Design review of an antibody Fv against a DUF2277 domain-containing protein

The target is a DUF2277 domain-containing protein: MCRNITALRGLEPAATPEEIQAAALQYVRKVGGLSSISAATRPAVDEAVAEIAAATTRLLERLPERKVPPKTVPPLRRPEVVARLHAHD

The starting Fv, with heavy (HC) and light (LC) chains each numbered sequentially, is: VH: EVQLVQSGAEVKKPGESLKISCKGSGYTFNLFGMGWVRQMPGKGLEWMGDIQPYNSKTTYSEKFKVQVTISADKSISTAYLQWSSLKASDTAMYYCARLWILPIYGDDRYFDYWGQGTLVTVSS VL: DIVMTQTPLSLSVTPGQPASISCRSSQSLLDSKGFSYLHWYLQKPGQSPQLLIYKVSNRASGVPDRFSGSGSGTDFTLKISRVEAEDVGVYYCSQYLQGTSTFGQGTKVEIK

This is the structural model for those sequences.
């Protein structure tokens, strides 16, 4: 499946809000044991994603500039993954 | 604490230009959008449009599309609403509101924090 | 644009009594996942609007549990189980589906 949790530091262009949010959501779903998001769980998921994305943004801003770009590319930058993500359920 | 602080009240004449501002603080500015809402005297709320500061993507209400310009400067966490030529009918209260835009799995959006409003008065 | 129609437009309530506000959309507000995009805002006299209920039934931070939202598709309801003086103001329903947002006309709630 999509591996949105990946190295985001030092990307060119820099990690987007969507890439940071996708990583946060993957973390929340895994830790929460959520195969799907229901009306009952969505408020908690949305709040957690927002907080984790904010913390991740601060982390990436505060870490020293990376000398060598990461070897991997976030899934959301690949056209085939973007198309699959829209169909992804 | 999340705060949206708008520029002060404006008194203008028809035909003049105007740019009002909304500065966000207490949150990660680029993770959210910013919307603009008009309230004419004694009337309800009207969505004018919004912007995602991260990529400058703007969406306008059809009613306001050619009347105003929405922009943002993410380096100072500020969004703007701008008229090139004001009309008397632009007299209103204008609110900015933070747009929740984190639904990477859906299109759900809503305005969770609001500025204090900027009163714009346009009269001869 | 999706038209949001509120009823009633004005409501005068005895303190401690329940109140109910209806909102109807001209198109379904369901997304492909079965979530509805209906929100409620309150504008107290002389104040900015504030988020009250989001995604039909979720209370915003600090909103008392006497406020509840329900509904699906095109028909939605905001209920106040016991109206208090601080609940006076204009209530707006709103949607933000498909990249545009619209508000209902507002329902003015007063204490009689």
């Amino acid at each position: 499946m999509c591996r949105n949790i990946t190295a985001l530091r030092g990307l060119e262009p820099a990690a987007t809000p969507e890439e940071i949010q996708a990583a946060a959501l993957q973390y929340v779903r895994k830790v929460g044991g959520l195969s799907s998001i229901s009306a009952a769980t969505r408020p908690a998921v949305d709040e957690a994603v927002a907080e984790i994305a904010a913390a991740t943004t601060r982390l990436l801003e505060r870490l020293p500039e990376r000398k060598v770009p990461p070897k991997t590319v976030p899934p959301l930058r690949r056209p085939e993954v973007v198309a699959r993500l829209h169909a992804h359920d | 604490e999340v705060q949206l602080v708008q520029s002060g009240a404006e008194v203008k004449k028809p035909g003049e230009s105007l740019k009002i501002s909304c500065k966000g603080s207490g949150y990660t500015f680029n993770l959210f959008g910013m919307g603009w809402v008009r309230q004419m005297p004694g009337k309800g709320l009207e969505w004018m449009g919004d912007i995602q500061p991260y990529n400058s993507k703007t969406t306008y209400s059809e009613k306001f599309k050619v009347q105003v310009t929405i922009s943002a400067d993410k380096s100072i966490s500020t969004a703007y609403l701008q008229w090139s030529s004001l009309k008397a009918s632009d007299t209103a209260m204008y609110y900015c509101a933070r747009l929740w835009i984190l639904p990477i799995y859906g299109d759900d959006r809503y305005f969770d924090y609001w500025g204090q409003g900027t009163l714009v008065t346009v009269s001869s | 644009d999706i038209v949001m129609t509120q009823t009633p437009l004005s409501l005068s309530v005895t303190p401690g009594q329940p109140a109910s506000i209806s909102c109807r959309s001209s198109q379904s507000l369901l997304d492909s996942k079965g979530f509805s995009y209906l929100h409620w805002y309150l504008q107290k006299p002389g104040q900015s609007p504030q988020l009250l209920i989001y995604k039909v039934s979720n209370r915003a931070s600090g909103v008392p549990d006497r406020f509840s939202g329900s509904g699906s598709g095109t028909d939605f309801t905001l209920k106040i189980s016991r109206v208090e003086a601080e609940d006076v103001g204009v209530y707006y329903c709103s949607q933000y589906l498909q990249g545009t947002s619209t508000f209902g006309q507002g329902t003015k709630v007063e204490i009689k």

All structures and binding outcomes described here are computed predictions, and none has been measured.

The first step changes HC Tyr54 to His and LC Phe35 to Lys. With these in place, predicted binding is far weaker than for the starting design. HC Tyr54 lies against target Thr16, Pro17 and Glu18, and LC Phe35 against target Ser38, Ala39 and Arg42. The variant cannot be placed reliably on the target. Lysine may be repelled by Arg42, but either replacement could be responsible. The start remains the working design.

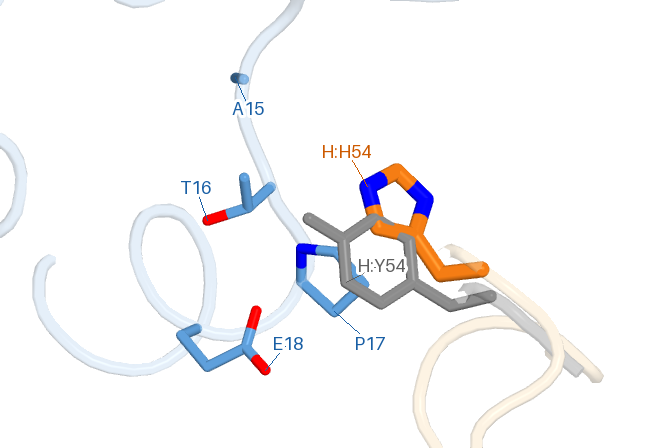
HC Tyr54 to His, with the old side chain gray, the new one orange, and target Ala15, Thr16, Pro17 and Glu18 blue. Dashes in these pictures mark polar contacts in a single prediction; the text counts only contacts that most of the models share.

HC Leu102 to Ile with LC Asp31 to Tyr is a large predicted loss for binding. HC Leu102 only grazes target Gln21, and LC Asp31 has no consistent partner. The variant gives no trustworthy complex, and such sparse original contacts do not explain why. Neither replacement is kept.

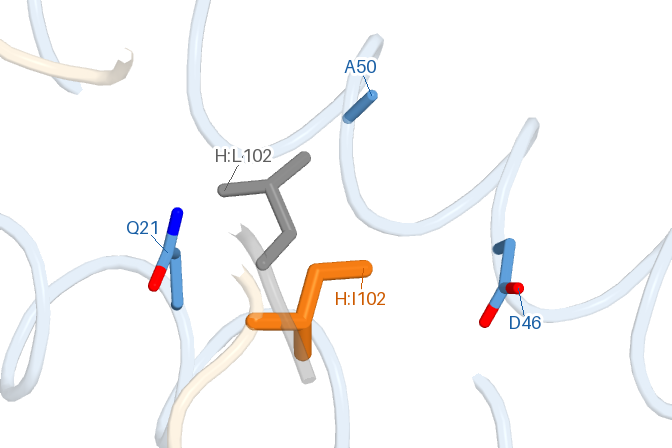
HC Leu102 to Ile, shown with target Gln21, Asp46 and Ala50.

With HC Gln52 to Lys and HC Tyr105 to Arg installed, the Fv is expected to be a far inferior binder. HC Gln52 merely brushes target Glu18, whereas HC Tyr105, in CDR-H3, rests against target Leu25, Ile37 and Arg42 and hydrogen bonds to Asp46. No dependable binding geometry emerges afterward. Exchanging that ring for a positive charge beside Arg42 is a plausible cause, though it is not tested alone. The pair is dropped.

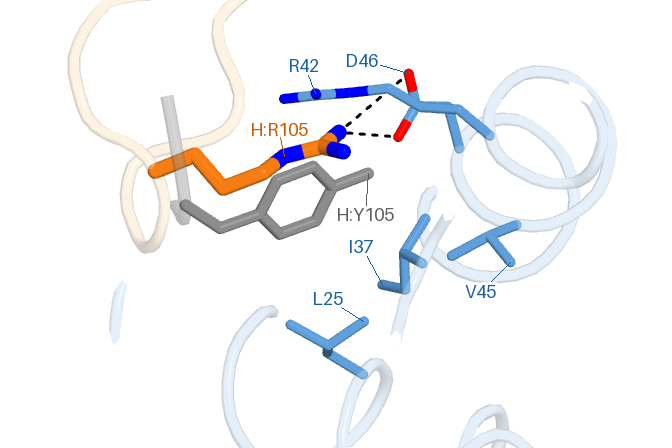
HC Tyr105 to Arg, shown with target Leu25, Ile37, Arg42 and Asp46.

With HC Thr28 to Val and LC Phe35 to Glu in place, predicted binding is about the same as for the working design. HC Val28 keeps the contact with target Thr57 and adds Ala54 on the same helix, while LC Glu35 gives up the ring's contacts with target Ser38, Ala39 and Arg42. A gain may offset a loss, or both effects may be small. The working design stays as it is.

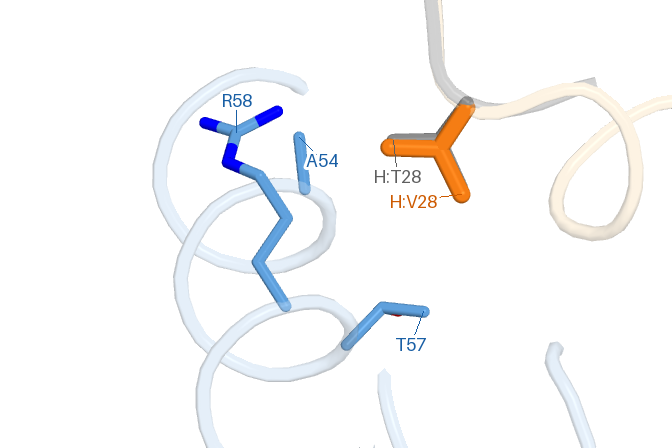
HC Thr28 to Val, shown with target Ala54, Thr57 and Arg58.

HC Trp100 to His with LC Lys33 to Met is a large loss for computed binding. HC Trp100 covers target Asp46 and Ala50, while LC Lys33 makes no lasting contact. The smaller histidine might cover this helix less well, but the modelled complex is too uncertain to show that or to clear the LC change. Both are discarded.

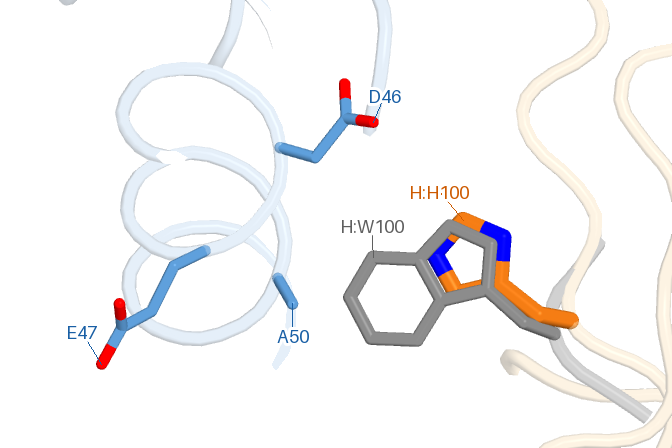
HC Trp100 to His, shown with target Asp46, Glu47 and Ala50.

With HC Asn30 to Tyr and HC Pro103 to Tyr installed, the Fv is predicted to be a superior binder. HC Asn30 hardly reaches target Pro17, but tyrosine lies against Pro17 and Thr57 and hydrogen bonds to the backbone of Ala15. HC Pro103 has no regular partner, but tyrosine there meets target Pro17 and Glu18, and its backbone hydrogen bonds to Gln21.

Aromatic rings suit the nonpolar face of a proline, and replacing the binder's own proline frees a backbone NH. Both replacements may therefore help, although HC Trp100 loses target Ala50 and HC Tyr105 loses target Leu25. The two tyrosines enter the working design.

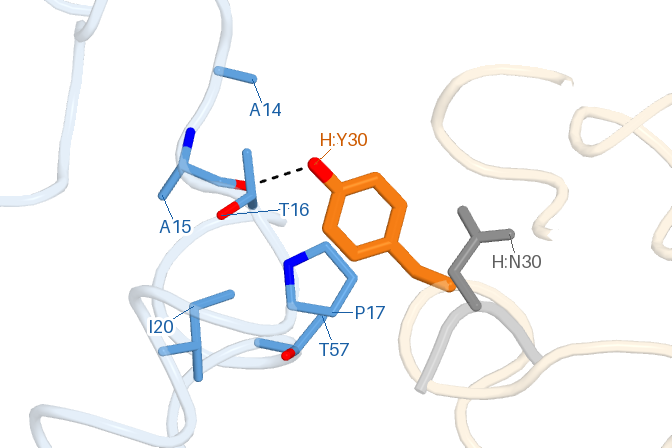
HC Asn30 to Tyr, shown with target Ala15, Pro17, Ile20 and Thr57.

With HC Thr28 to Leu and HC Ile101 to Gln in place, modelled binding is far weaker than for the working design. HC Leu28 retains target Ala54 and Thr57 and adds Arg58, while the backbone hydrogen bond from HC position 101 to target Gln21 fades to a light touch. Elsewhere, HC Tyr54 gains a hydrogen bond to target Glu18 and LC Asn58 reaches target Pro43, but HC Leu102 loses target Asp46 and LC Phe35 loses target Arg42. These mixed changes do not readily explain so large a drop. Neither replacement is kept.

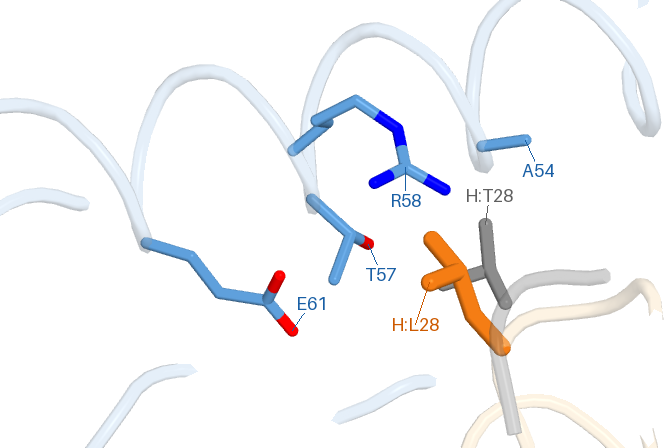
HC Thr28 to Leu, shown with target Ala54, Thr57, Arg58 and Glu61.

HC Tyr30 to Val with HC Trp100 to Tyr is a large predicted loss for binding. The variant has no credible bound arrangement to inspect. Valine lacks the reach and the hydroxyl that HC Tyr30 offers to target Ala15, Pro17 and Thr57, which may account for some of the loss, but altering the ring against target Asp46 could matter too. The pair is set aside.

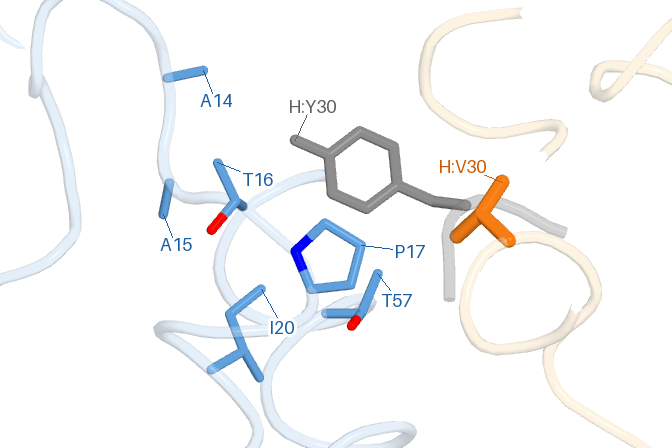
HC Tyr30 to Val, shown with target Ala15, Pro17, Ile20 and Thr57.

With HC Leu102 to Thr installed alone, the Fv is expected to be an inferior binder. In the working design, this leucine now sits against target Gln21, Asp46 and Val49, whereas threonine only skims Gln21 and Arg42. The shorter, more polar side chain probably cannot fill the space beside the nonpolar Val49. Leucine stays.

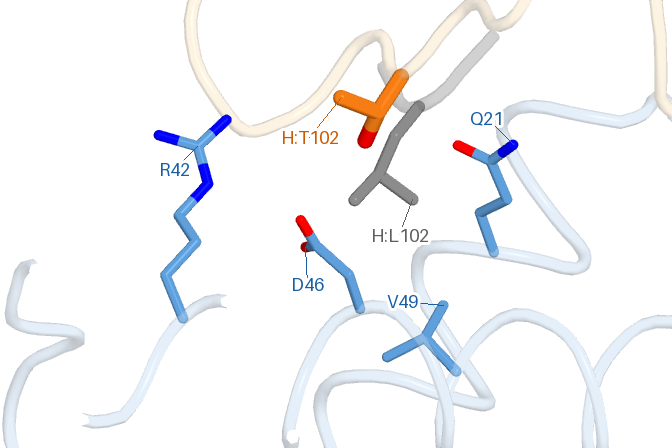
HC Leu102 to Thr, shown with target Gln21, Arg42, Asp46 and Val49.

With HC Thr28 to Ile and HC Trp100 to Ile in place, predicted binding is far weaker than for the working design. Beforehand, HC Thr28 meets target Ala54 and Thr57, and HC Trp100 meets target Asp46. Afterward, the Fv has no reliable placement, so contacts cannot show which isoleucine is poorly tolerated. The working design is unchanged.

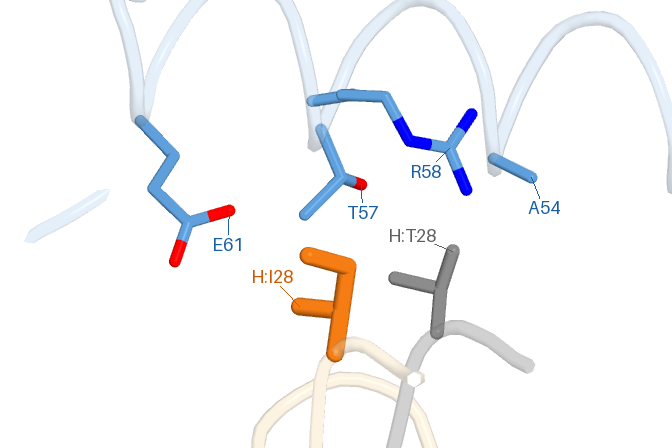
HC Thr28 to Ile, shown with target Ala54, Thr57, Arg58 and Glu61.

HC Leu31 to Met with HC Trp100 to Asn is a loss for computed binding. HC Met31 keeps target Pro17 but trades Ala53 and Ala54 for Ile20 and Thr57, and HC Asn100 gives up the contact with target Asp46. HC Thr28 gains a hydrogen bond to target Glu61 and HC Tyr105 settles against target Asp46, yet HC Tyr30 loses its hold on target Ala15, Pro17 and Thr57. Methionine may be crowding out its neighbor, though the asparagine's share is unknown. Both are dropped.

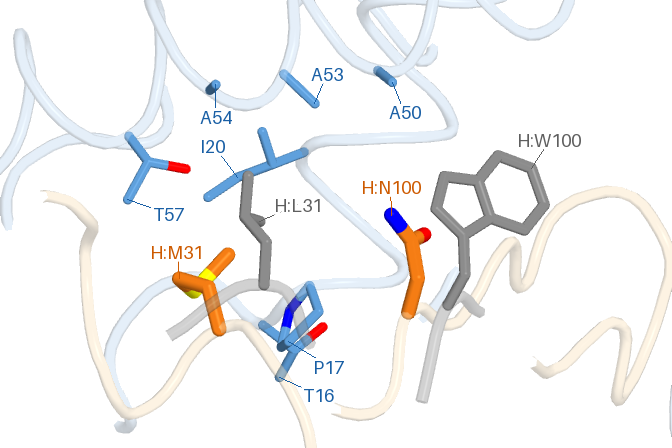
HC Leu31 to Met and HC Trp100 to Asn, shown with target Pro17, Ile20, Ala50, Ala53, Ala54 and Thr57.

With HC Ile101 to Met installed, the Fv is predicted to be a roughly equivalent binder. The backbone hydrogen bond to target Gln21 gives way to a marginal contact. This suggests that the bond is dispensable, and that its loss alone does not explain the earlier step involving HC Gln101. Isoleucine is retained.

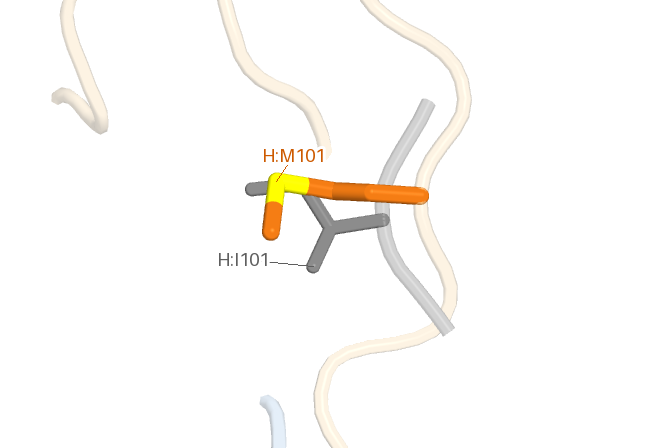
HC Ile101 to Met, with no target residue close enough to be drawn.

With HC Tyr30 to Asn and LC Phe35 to Tyr in place, modelled binding is weaker than for the working design. LC Tyr35 keeps target Arg42, adds Ala39 and hydrogen bonds to the backbone of Ile37, while LC Asn58 picks up target Pro43. HC Asn30, however, surrenders target Ala15 and Thr57 and only brushes Pro17. A decline despite the LC gains points to the value of HC Tyr30, without isolating it. Neither replacement goes forward.

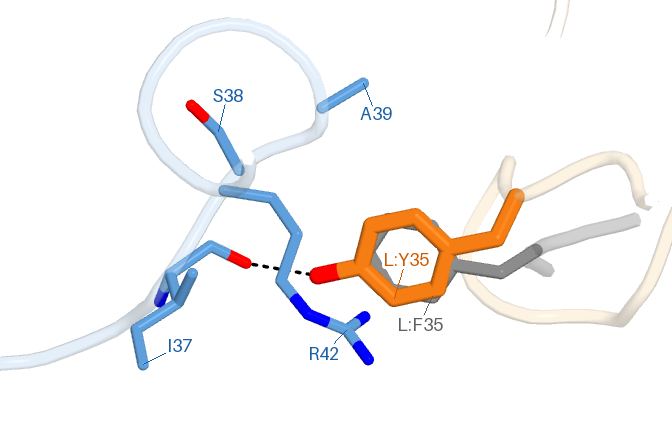
LC Phe35 to Tyr, shown with target Ile37, Ser38, Ala39 and Arg42.

HC Thr28 to Ile with HC Trp100 to Arg is a predicted gain for binding. HC Ile28 adds target Arg58 to Ala54 and Thr57, and HC Arg100 hydrogen bonds to the backbone of target Asp46, the residue the tryptophan leaned on. An unfavorable approach between HC Asp108 and target Asp46 disappears, although HC Tyr30 loses target Thr57 and HC Leu102 loosens from Asp46.

This variant differs from the earlier double isoleucine only at HC position 100, so the predictions clearly prefer arginine to isoleucine there, perhaps because a long, positive side chain suits the acidic surroundings. How the gain over the working design divides is unknown. Both replacements are carried forward.

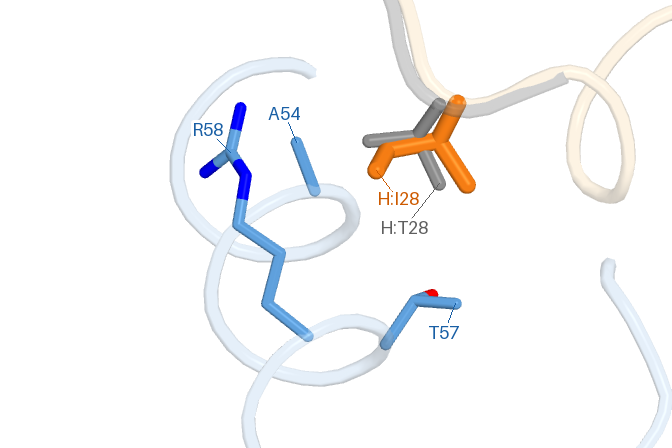
HC Thr28 to Ile, shown with target Ala54, Thr57 and Arg58.

With HC Leu102 to Met installed, the Fv is expected to be a superior binder. Leucine by now only grazes target Gln21, Arg42 and Asp46, while methionine nestles against Asp46 and Val49. Together with the threonine result, this suggests a need for nonpolar reach. LC Tyr37 also gains a hydrogen bond to target Arg42, and LC Phe35 reaches target Ser38. In exchange, HC Ile28 loses target Arg58, HC Arg100 loses its hydrogen bond, and HC Asp108 again approaches target Asp46. Methionine joins the working design.

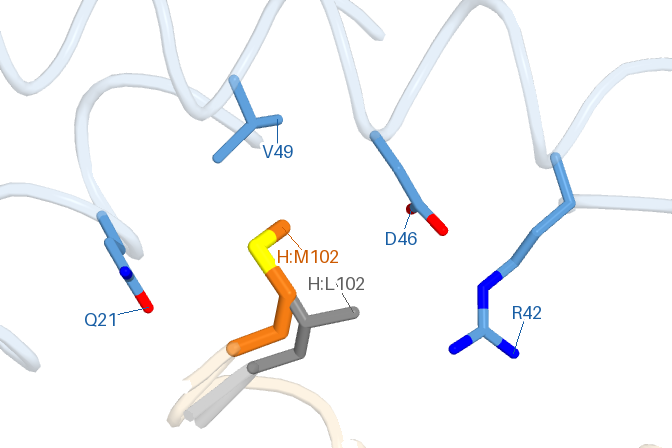
HC Leu102 to Met, shown with target Gln21, Arg42, Asp46 and Val49.

With HC Ile28 to Val in place, predicted binding is about the same as for the working design. Valine keeps target Ala54 and Thr57 and adds Arg58, while HC Tyr30 regains target Thr57 and LC Phe35 loses target Ser38. Either branched side chain seems adequate on this helix, and isoleucine stays.

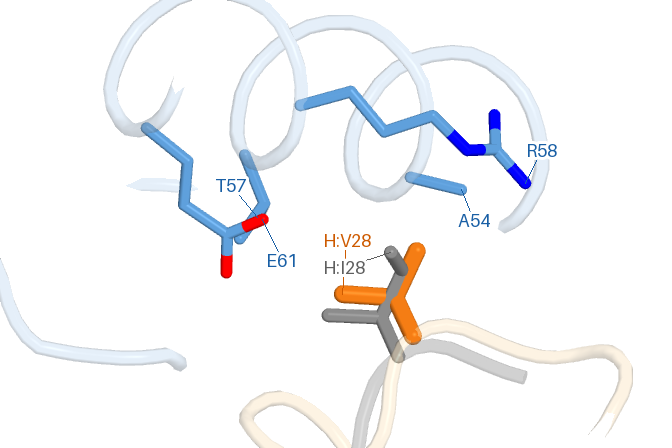
HC Ile28 to Val, shown with target Ala54, Thr57, Arg58 and Glu61.

The best design overall carries HC Thr28 to Ile, Asn30 to Tyr, Trp100 to Arg, Leu102 to Met and Pro103 to Tyr, with the LC unchanged. It is predicted to bind far better than the start, with moderate confidence in the modelled interface. Its sequence is: VH: EVQLVQSGAEVKKPGESLKISCKGSGYIFYLFGMGWVRQMPGKGLEWMGDIQPYNSKTTYSEKFKVQVTISADKSISTAYLQWSSLKASDTAMYYCARLRIMYIYGDDRYFDYWGQGTLVTVSS VL: DIVMTQTPLSLSVTPGQPASISCRSSQSLLDSKGFSYLHWYLQKPGQSPQLLIYKVSNRASGVPDRFSGSGSGTDFTLKISRVEAEDVGVYYCSQYLQGTSTFGQGTKVEIK

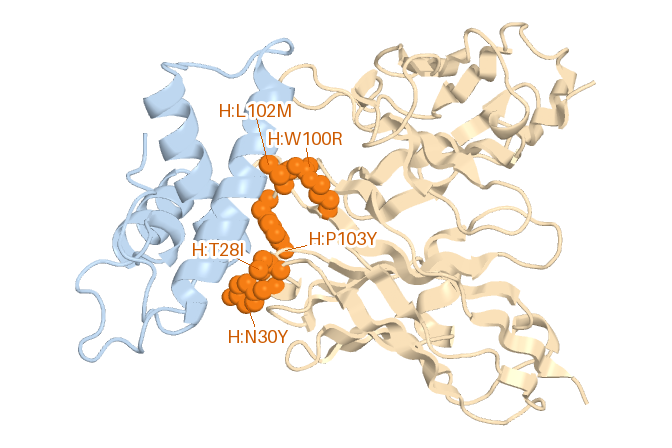
The whole final complex, with the target pale blue, the binder pale orange and side chains that differ from the start as orange spheres.

The predictions favor a binder that surrounds target Pro17 with aromatic and nonpolar side chains. Tyrosines at HC positions 30 and 103, introduced together, do this alongside HC Leu31 and Tyr54, and add hydrogen bonds to target Ala15 and Gln21. Along the target helix from Asp46 to Thr57, the clearest preference is for a long, flexible, nonpolar residue such as methionine at HC position 102. Isoleucine or valine serves at HC position 28. Arginine is favored at HC position 100 in company with HC Ile28, although no persistent contact explains it.

The rest of the modelled interface is inherited. HC Ile104 covers target Gln21, Ala22, Leu25 and Val49. The rings of HC Tyr105, LC Phe35 and LC Tyr37 gather around target Arg42, and salt bridges join HC Asp108 to target Arg42 and LC Lys55 to target Asp46.

The predictions argue against a short polar residue at HC position 102 and isoleucine at HC position 100. Less firmly, because the evidence comes from paired replacements, they discourage shrinking HC Tyr30, putting histidine, tyrosine or asparagine at HC position 100, and exchanging the rings beside target Arg42 for positive charges.